Engineer: How does a binder hold a site where greasy side chains lie beside exposed backbone groups and charged residues? The target is 3-hydroxyacyl-ACP dehydratase from Pseudoalteromonas, and the design is a 79-residue minibinder.

Target: MISPDNLPHKPPFKFVDRVVEVKPNESIIAQKFIGYNEPCLEGHFPDEPVFPGVLIVEAMAQASGLCITGKSKGVIAGIDKVKFLTPVLPGQVLEIRAMVEIALGELVKFKVAAWVNDEQVASARIAIRYLDQIGEKDV

Starting binder: SAYSNRLMRLIARSRLRDVEEAIRRRRAGEPVPADGLNPGMPGGSILPRPDPKAPPTLEELLEMKRYLELLIAALERQQ

Predicted complex (target, then binder):
């Protein structure tokens, strides 16, 4: 069963709260709830709290990482075409939609978009290199 | 942290590549799309724009490039 618990991340750095849909090795839809108590909103910005763009990309990467079966750990190998279209605010749900664009061994490139209330708020191309050698060897 | 620093550098370099291509297009008289240049986030949108739906001007692009270069340099010093 694919769930946020499959990610190695722990609070406060777990940025996937729910998996809505997964087509293994093909696509995933996941969500991150943007609470008023998020530590990253403290100081960013004091009178105008906004969820940081770097953490939107982290959420995108964590959601993308769940898409590939038989893998447990990965690192971001590259990021390209990053766009931030609309600020993400407390009380919103960030919905991440990722699809596999290219898969070459342990390297998988994703086309990723993030949405709030049917409005696209961000997009990126994210390459993840999986580090899990355990499931690939015949031992 | 070193992980957050690396992620910010990757994002900033991605944005810098897009800004540099937009500068090239502007100087060549080619279309420059407006999307992806939104205000308000560190490592994301860099400057408020008078009209965020309009294609960026060359002046706006040069300011974005300068900011991104300074940000990358600062992040590299923090390693």
């Amino acid at each position: 069963m694919i769930s946020p618990d499959n990610l190695p991340h722990k609070p406060p750095f777990k940025f996937v709260d729910r998996v809505v849909e997964v087509k293994p090795n093909e696509s995933i839809i996941a969500q991150k709830f943007i609470g008023y108590n998020e530590p990253c909103l403290e100081g960013h910005f004091p009178d105008e709290p906004v969820f940081p763009g770097v953490l939107i990309v982290e959420a995108m990467a964590q959601a993308s990482g769940l898409c590939i079966t038989g893998k447990s750990k990965g690192v971001i190998a590259g990021i390209d075409k990053v766009k931030f279209l609309t600020p993400v605010l407390p009380g919103q749900v960030l919905e991440i939609r990722a699809m596999v664009e290219i898969a070459l061994g342990e390297l998988v490139k994703f086309k990723v978009a993030a949405w709030v209330n049917d409005e696209q708020v961000a997009s990126a191309r994210i390459a993840i290199r999986y580090l899990d050698q355990i499931g690939e060897k015949d031992v | 942290s070193a992980y957050s620093n690396r992620l910010m550098r990757l994002i900033a370099r991605s944005r810098l590549r897009d800004v540099e291509e937009a500068i090239r297009r502007r100087r060549a008289g080619e279309p420059v799309p407006a999307d992806g240049l939104n205000p308000g986030m560190p490592g994301g949108s860099i400057l408020p724009r008078p009209d965020p739906k309009a294609p960026p001007t060359l002046e706006e692009l040069l300011e974005m490039k300068r900011y991104l270069e300074l940000l990358i340099a600062a992040l590299e010093r923090q390693q």

Analyst: It has to cover the nonpolar surface while giving partners to the polar groups it buries. All structures and binding changes here are computed predictions, not measurements.

Engineer: Each swap is made in the binder and compared with the running best. Take arginine 15 to glutamine, in the first helix, where arginine rests against target Val82. Gain, loss, or wash?

Analyst: A predicted gain, so Gln15 is carried forward. It only brushes target Val82 and Phe84, which leaves the improvement unexplained.

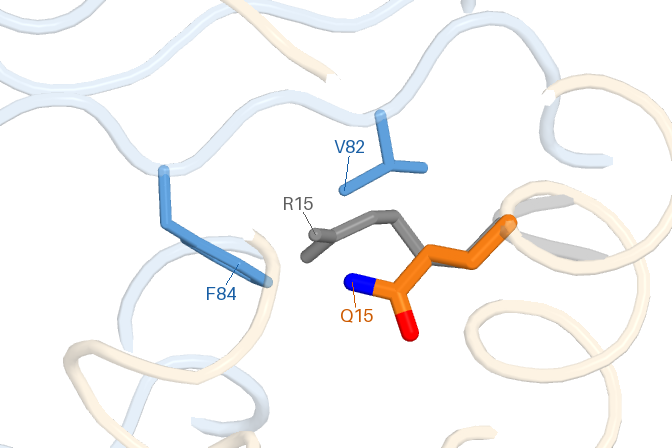
Arginine 15 to glutamine, with the old side chain gray, the new one orange, and target Val82 and Phe84 blue. Only one of the repeated predictions is pictured each time, with dashes for its possible hydrogen bonds; the text counts only contacts that most of the models share.

Engineer: Now arginine 6 to valine with glycine 43 to isoleucine. Arg6 hydrogen-bonds to the backbone of target Ile76, and Gly43, in the second helix, grazes target His44. Stronger or weaker?

Analyst: Weaker, as modelled, so neither stays. The variant cannot be placed reliably. Valine cannot make arginine's side-chain bond, but either swap could be responsible.

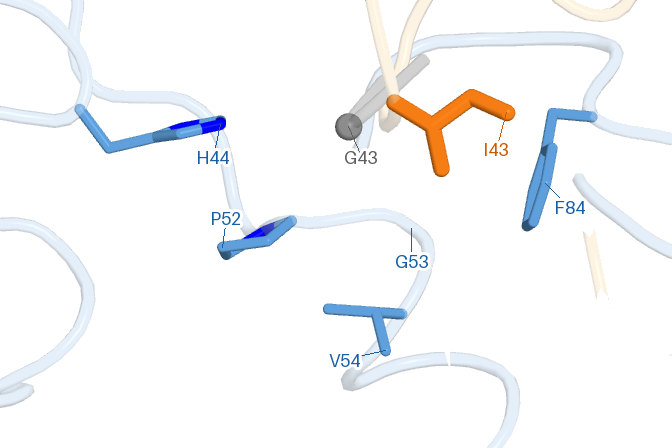
Glycine 43 to isoleucine, with target His44, Pro52, Gly53, Val54 and Phe84.

Engineer: In the binder's loops, Gly36 lightly touches target Lys83 and Leu85, and Ser45 skims target Phe45. With glycine 36 to lysine and serine 45 to threonine, would binding suffer?

Analyst: Yes, predicted binding suffers, and both are dropped. The binder sits differently, and neither new residue keeps a contact. Losing glycine's flexibility may contribute.

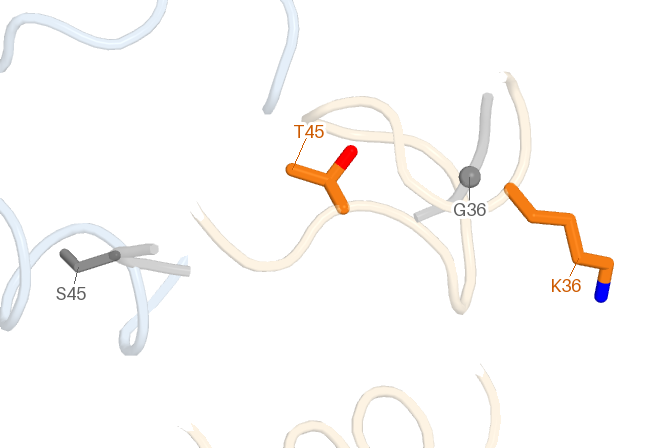
Glycine 36 to lysine and serine 45 to threonine, with the old binder laid onto the new pose.

Engineer: Does arginine 6 to isoleucine with methionine 41 to phenylalanine weaken binding? Arg6 has its bond to target Ile76, and second-helix Met41 just reaches target Phe84.

Analyst: Yes, it is expected to, so the running best stands. No dependable arrangement emerges. Losing Arg6 is again a suspect, though again not isolated.

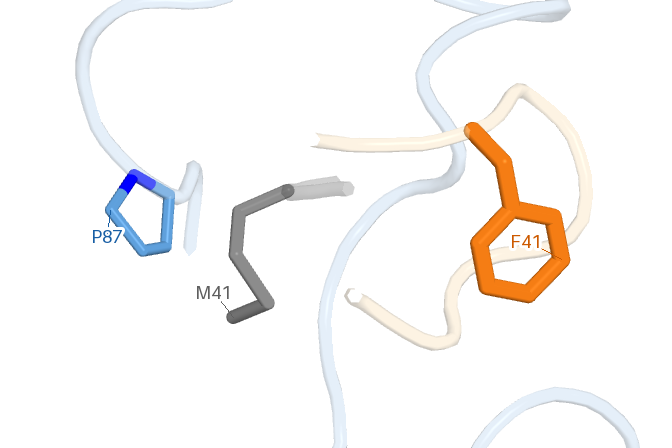
Methionine 41 to phenylalanine, laid onto the earlier pose, with target Pro87.

Engineer: Judge leucine 7 to tryptophan with isoleucine 11 to leucine. From the first helix, Leu7 lies against target Val54 and Glu58, and Ile11 against target Val54, Val57 and Phe84. Does binding drop?

Analyst: Yes, it drops in the prediction, and neither is kept. The new contacts are uncertain. Both replacements are hydrophobic, so this patch probably demands a particular shape too.

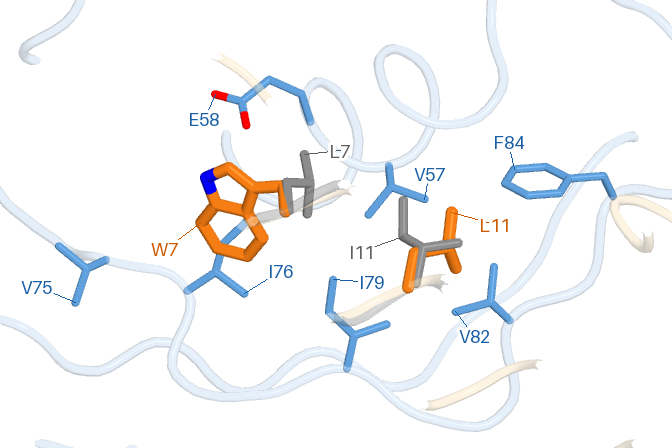
Leucine 7 to tryptophan and isoleucine 11 to leucine, laid onto the earlier pose near target Val57, Glu58, Ile79 and Phe84.

Engineer: Ser14, further along that helix, hydrogen-bonds to the backbone of target Lys81. Quick check on serine 14 to methionine: gain, loss, or wash?

Analyst: A large computed loss, so serine stays. The variant has no trustworthy placement. Methionine lacks the hydroxyl and is probably too long to fit so near the target's strand.

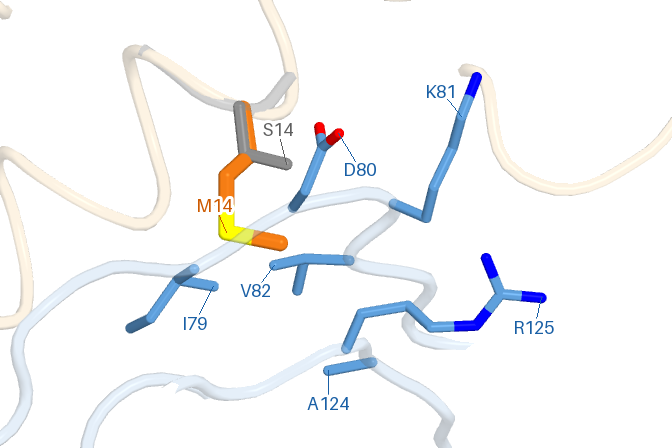
Serine 14 to methionine, laid onto the earlier pose near target Ile79, Asp80, Lys81 and Val82.

Engineer: Consider tyrosine 3 to methionine with aspartate 18 to glutamine, both in the first helix. Tyr3 leans on target Phe13, while Asp18 forms a salt bridge with target Lys81 near the like-charged target Asp80. Stronger or weaker?

Analyst: Weaker by prediction, and both are set aside. The geometry is unresolved. Losing the ring or the salt bridge may outweigh any relief from repulsion.

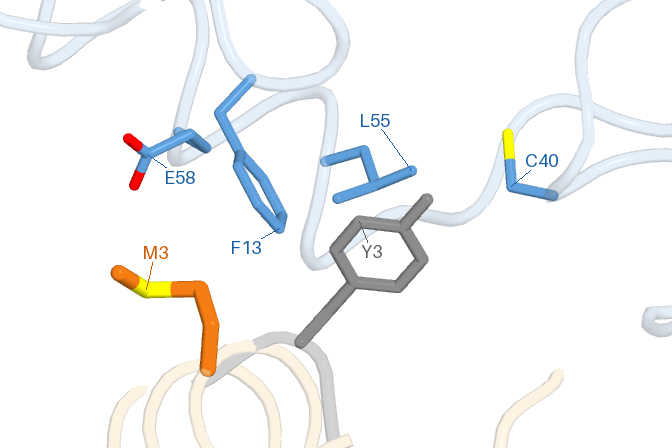
Tyrosine 3 to methionine, laid onto the earlier pose, with target Phe13, Cys40, Leu55 and Glu58.

Engineer: Second-helix Pro42 grazes target Pro52, Gly53 and Phe84, and Ser45 skims target Phe45. With proline 42 to isoleucine and serine 45 to lysine, would binding suffer?

Analyst: No, predicted binding improves greatly, and both join the running best. Ile42 makes backbone-to-backbone hydrogen bonds with target Gly53 and Val54, while Lys45 brushes target Val50. Binder Ser14 gains packing against target Val82, binder Gln15 bonds to that valine's backbone, and binder Met41 settles against target Phe84. Proline restricts the backbone and lacks an amide hydrogen, so replacing it plausibly permits the pairing, though the swaps are not separated.

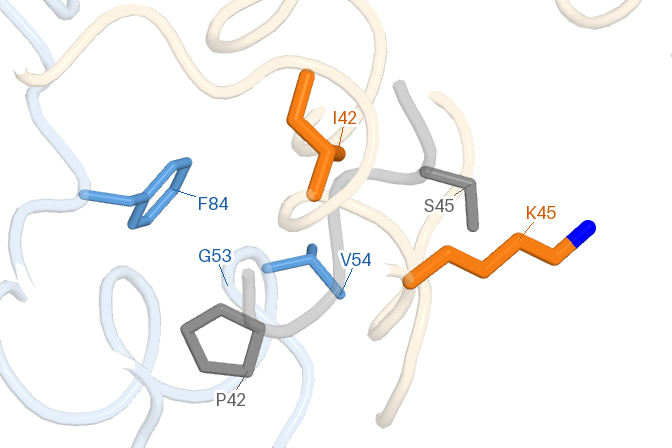
Proline 42 to isoleucine and serine 45 to lysine, with the old binder laid onto the new pose near target Gly53, Val54 and Phe84.

Engineer: Does arginine 6 to isoleucine with glycine 36 to tryptophan weaken binding? Arg6 still bonds to target Ile76, and Gly36 now pairs backbones with target Phe84.

Analyst: Yes, sharply in the model, so neither stays. The binder shifts, Ile6 has no lasting contact, and Trp36 just reaches target Lys83. Binder Tyr3 gains a bond and packing with target Glu58, but binder Ser14 and Gln15 lose packing, and binder Met41 loses its backbone bond to target Gly53. Either swap may disturb an anchor.

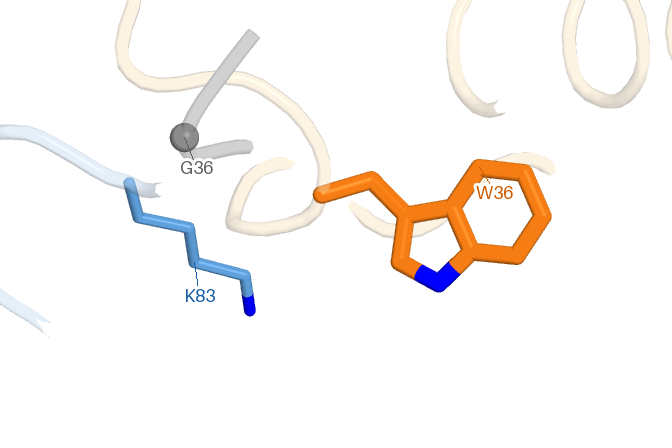
Glycine 36 to tryptophan, with the old binder laid onto the new pose near target Lys83.

Engineer: Judge serine 4 to methionine, in the first helix, with proline 33 to aspartate, in a loop. Neither original keeps a target contact. Does binding drop?

Analyst: No, it is predicted to climb, and both are carried forward. Met4 covers target Val54, Asp33 grazes target Lys83, and binder Tyr3 bonds and packs with target Glu58. Binder Asp18 also no longer crowds target Asp80. Added nonpolar burial and better charge matching could each help.

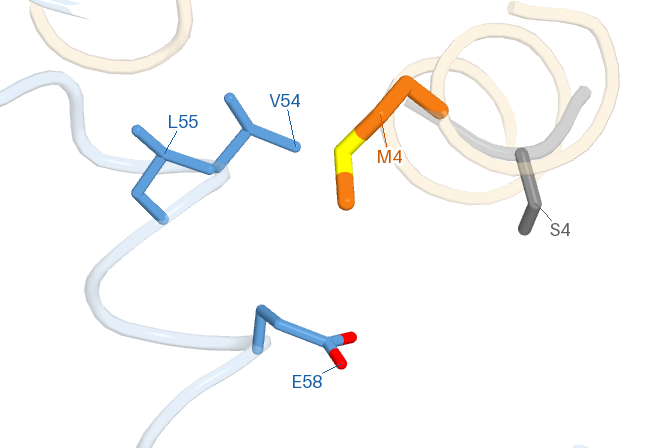
Serine 4 to methionine, with target Val54, Leu55 and Glu58.

Engineer: Loop residue Asn38 hydrogen-bonds to the backbone of target Phe84. Is asparagine 38 to methionine a gain, loss, or wash?

Analyst: A large predicted loss, so asparagine stays. Met38 lies against target Phe84 and Leu85, but binder Ser14 and Gln15 lose their holds on target Val82, and Gln15 its packing with target Phe84. Greasy contact apparently cannot replace a bond that helps align the binder.

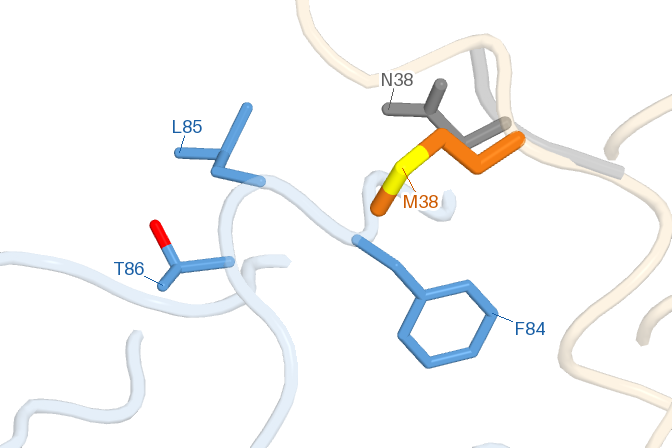
Asparagine 38 to methionine, with target Phe84, Leu85 and Thr86.

Engineer: Pick the word for glutamate 30 to leucine, at a loop position without stable target contact: stronger or weaker?

Analyst: Neither; predicted binding is about equal, and the swap is not adopted. Leucine finds no partner either, which probably explains it.

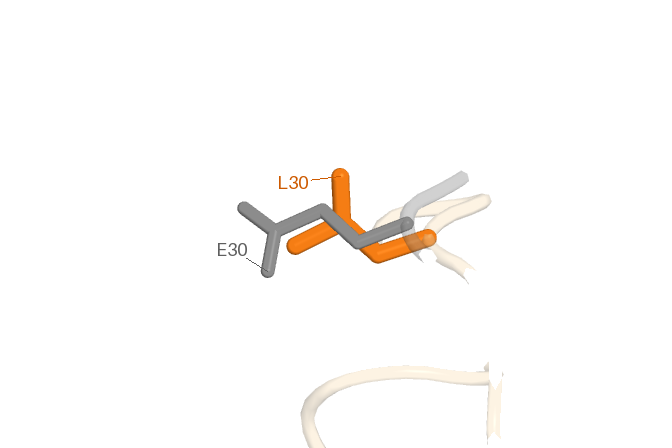
Glutamate 30 to leucine in the binder.

Engineer: In the first helix, Ala2 holds nothing on the target, while Arg17 bonds to the backbone of target Ile79 and salt-bridges target Asp80. With alanine 2 to leucine and arginine 17 to aspartate, would binding suffer?

Analyst: No, it is expected to hold steady, and the running best stands. Neither replacement engages the target, so arginine's contacts may be worth less than they look.

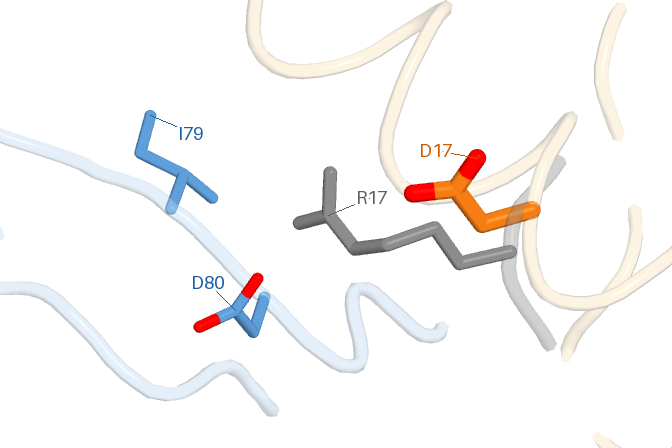
Arginine 17 to aspartate, with target Ile79 and Asp80.

Engineer: Leu10, in the same helix, rests on target Ile79. Does leucine 10 to alanine weaken binding?

Analyst: No, modelled binding looks unaffected, though leucine stays. Ala10 hardly reaches that isoleucine, and binder Arg6 loses its bond to target Ile76. Both contacts seem dispensable here.

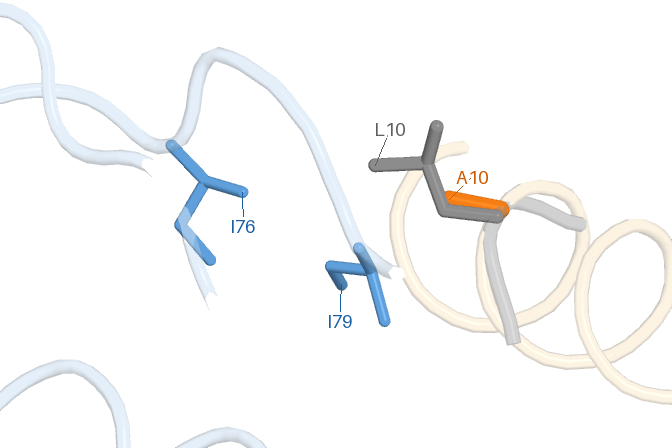
Leucine 10 to alanine, with target Ile76 and Ile79.

Engineer: Judge arginine 17 to serine alone, given arginine's links to target Ile79 and Asp80. Does binding drop?

Analyst: No, it holds steady in the prediction, and arginine remains. Serine makes no persistent contact. Perhaps water satisfies those polar groups about as well as they satisfy each other.

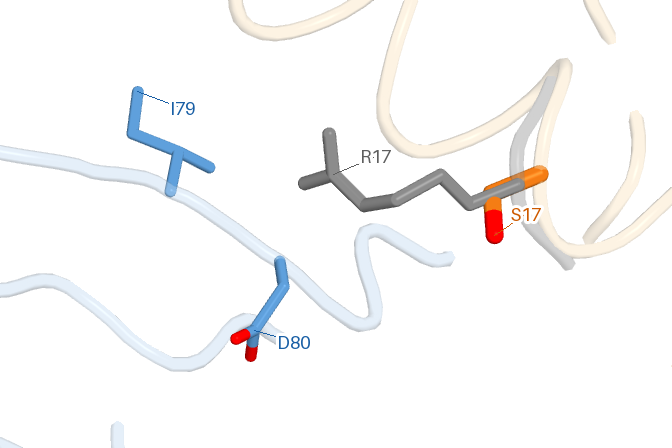
Arginine 17 to serine, with target Ile79 and Asp80.

Engineer: And leucine 10 to serine, where leucine meets target Ile79: gain, loss, or wash?

Analyst: A computed wash, so it is not kept. Ser10 skims that isoleucine, binder Arg6 again loses its bond, and binder Asp18 nears target Asp80. Tolerance of even a polar residue suggests this position contributes little.

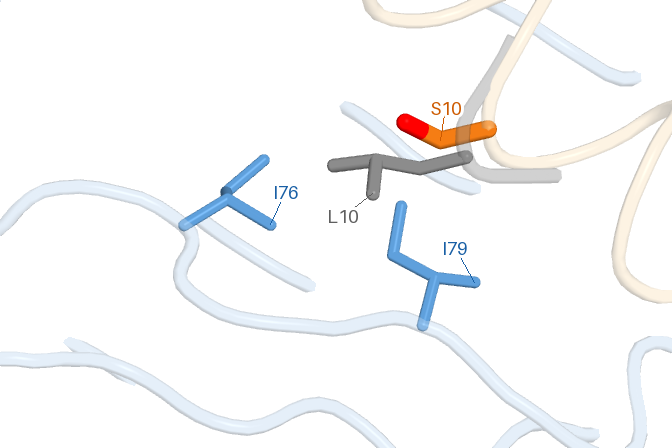
Leucine 10 to serine, with target Ile76 and Ile79.

Engineer: Take asparagine 38 to phenylalanine with lysine 45 to isoleucine. Asn38 bonds to the backbone of target Phe84, and Lys45 now lies against target Phe45. Stronger or weaker?

Analyst: Far weaker, as predicted, so neither stays. Phe38 only brushes target Phe84, Ile45 has no regular partner, and binder Ile46 loses its packing with target Pro87. Losing asparagine's bond would fit the methionine result, though the other swap may contribute.

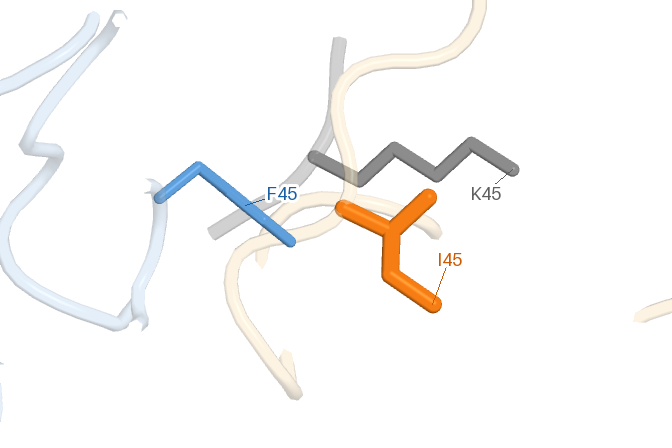
Lysine 45 to isoleucine, with target Phe45.

Engineer: Which design is best overall?

Analyst: The one combining serine 4 to methionine, arginine 15 to glutamine, proline 33 to aspartate, proline 42 to isoleucine and serine 45 to lysine. Its interface is confidently modelled, and its predicted binding is far better than the starting binder's.

Final binder: SAYMNRLMRLIARSQLRDVEEAIRRRRAGEPVDADGLNPGMIGGKILPRPDPKAPPTLEELLEMKRYLELLIAALERQQ

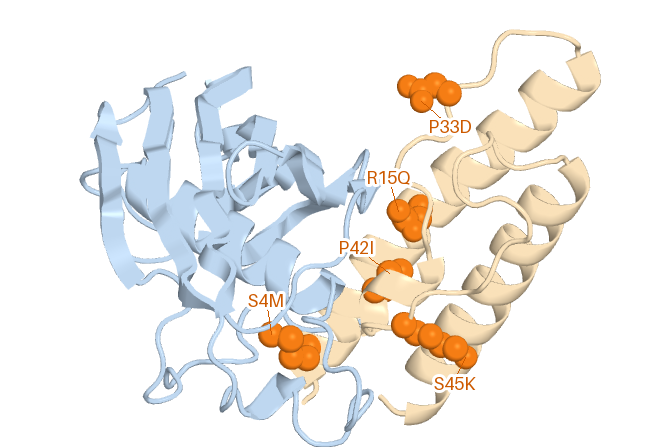
The final complex, with the target pale blue, the binder pale orange and side chains that differ from the start as orange spheres.

Engineer: What does this target want from a binder?

Analyst: The predictions favor fitted nonpolar packing alongside hydrogen bonds to the target's backbone. Binder Met4, Leu7, Met8 and Ile11 cover the patch around target Val54, with binder Tyr3 engaging target Glu58. Along the target's strand from Lys81 to Phe84, single swaps support a small hydroxyl at binder position 14 and neutral amides at 15 and 38. Paired swaps suggest keeping glycine at binder position 36 and a backbone free to pair at 42.

Binder positions 2, 10, 17 and 30 look tolerant, and the need for binder Arg6 is unsettled. Above all, the predictions advise against trading the binder's Ser14 or Asn38 for larger hydrophobic side chains, even where these add packing.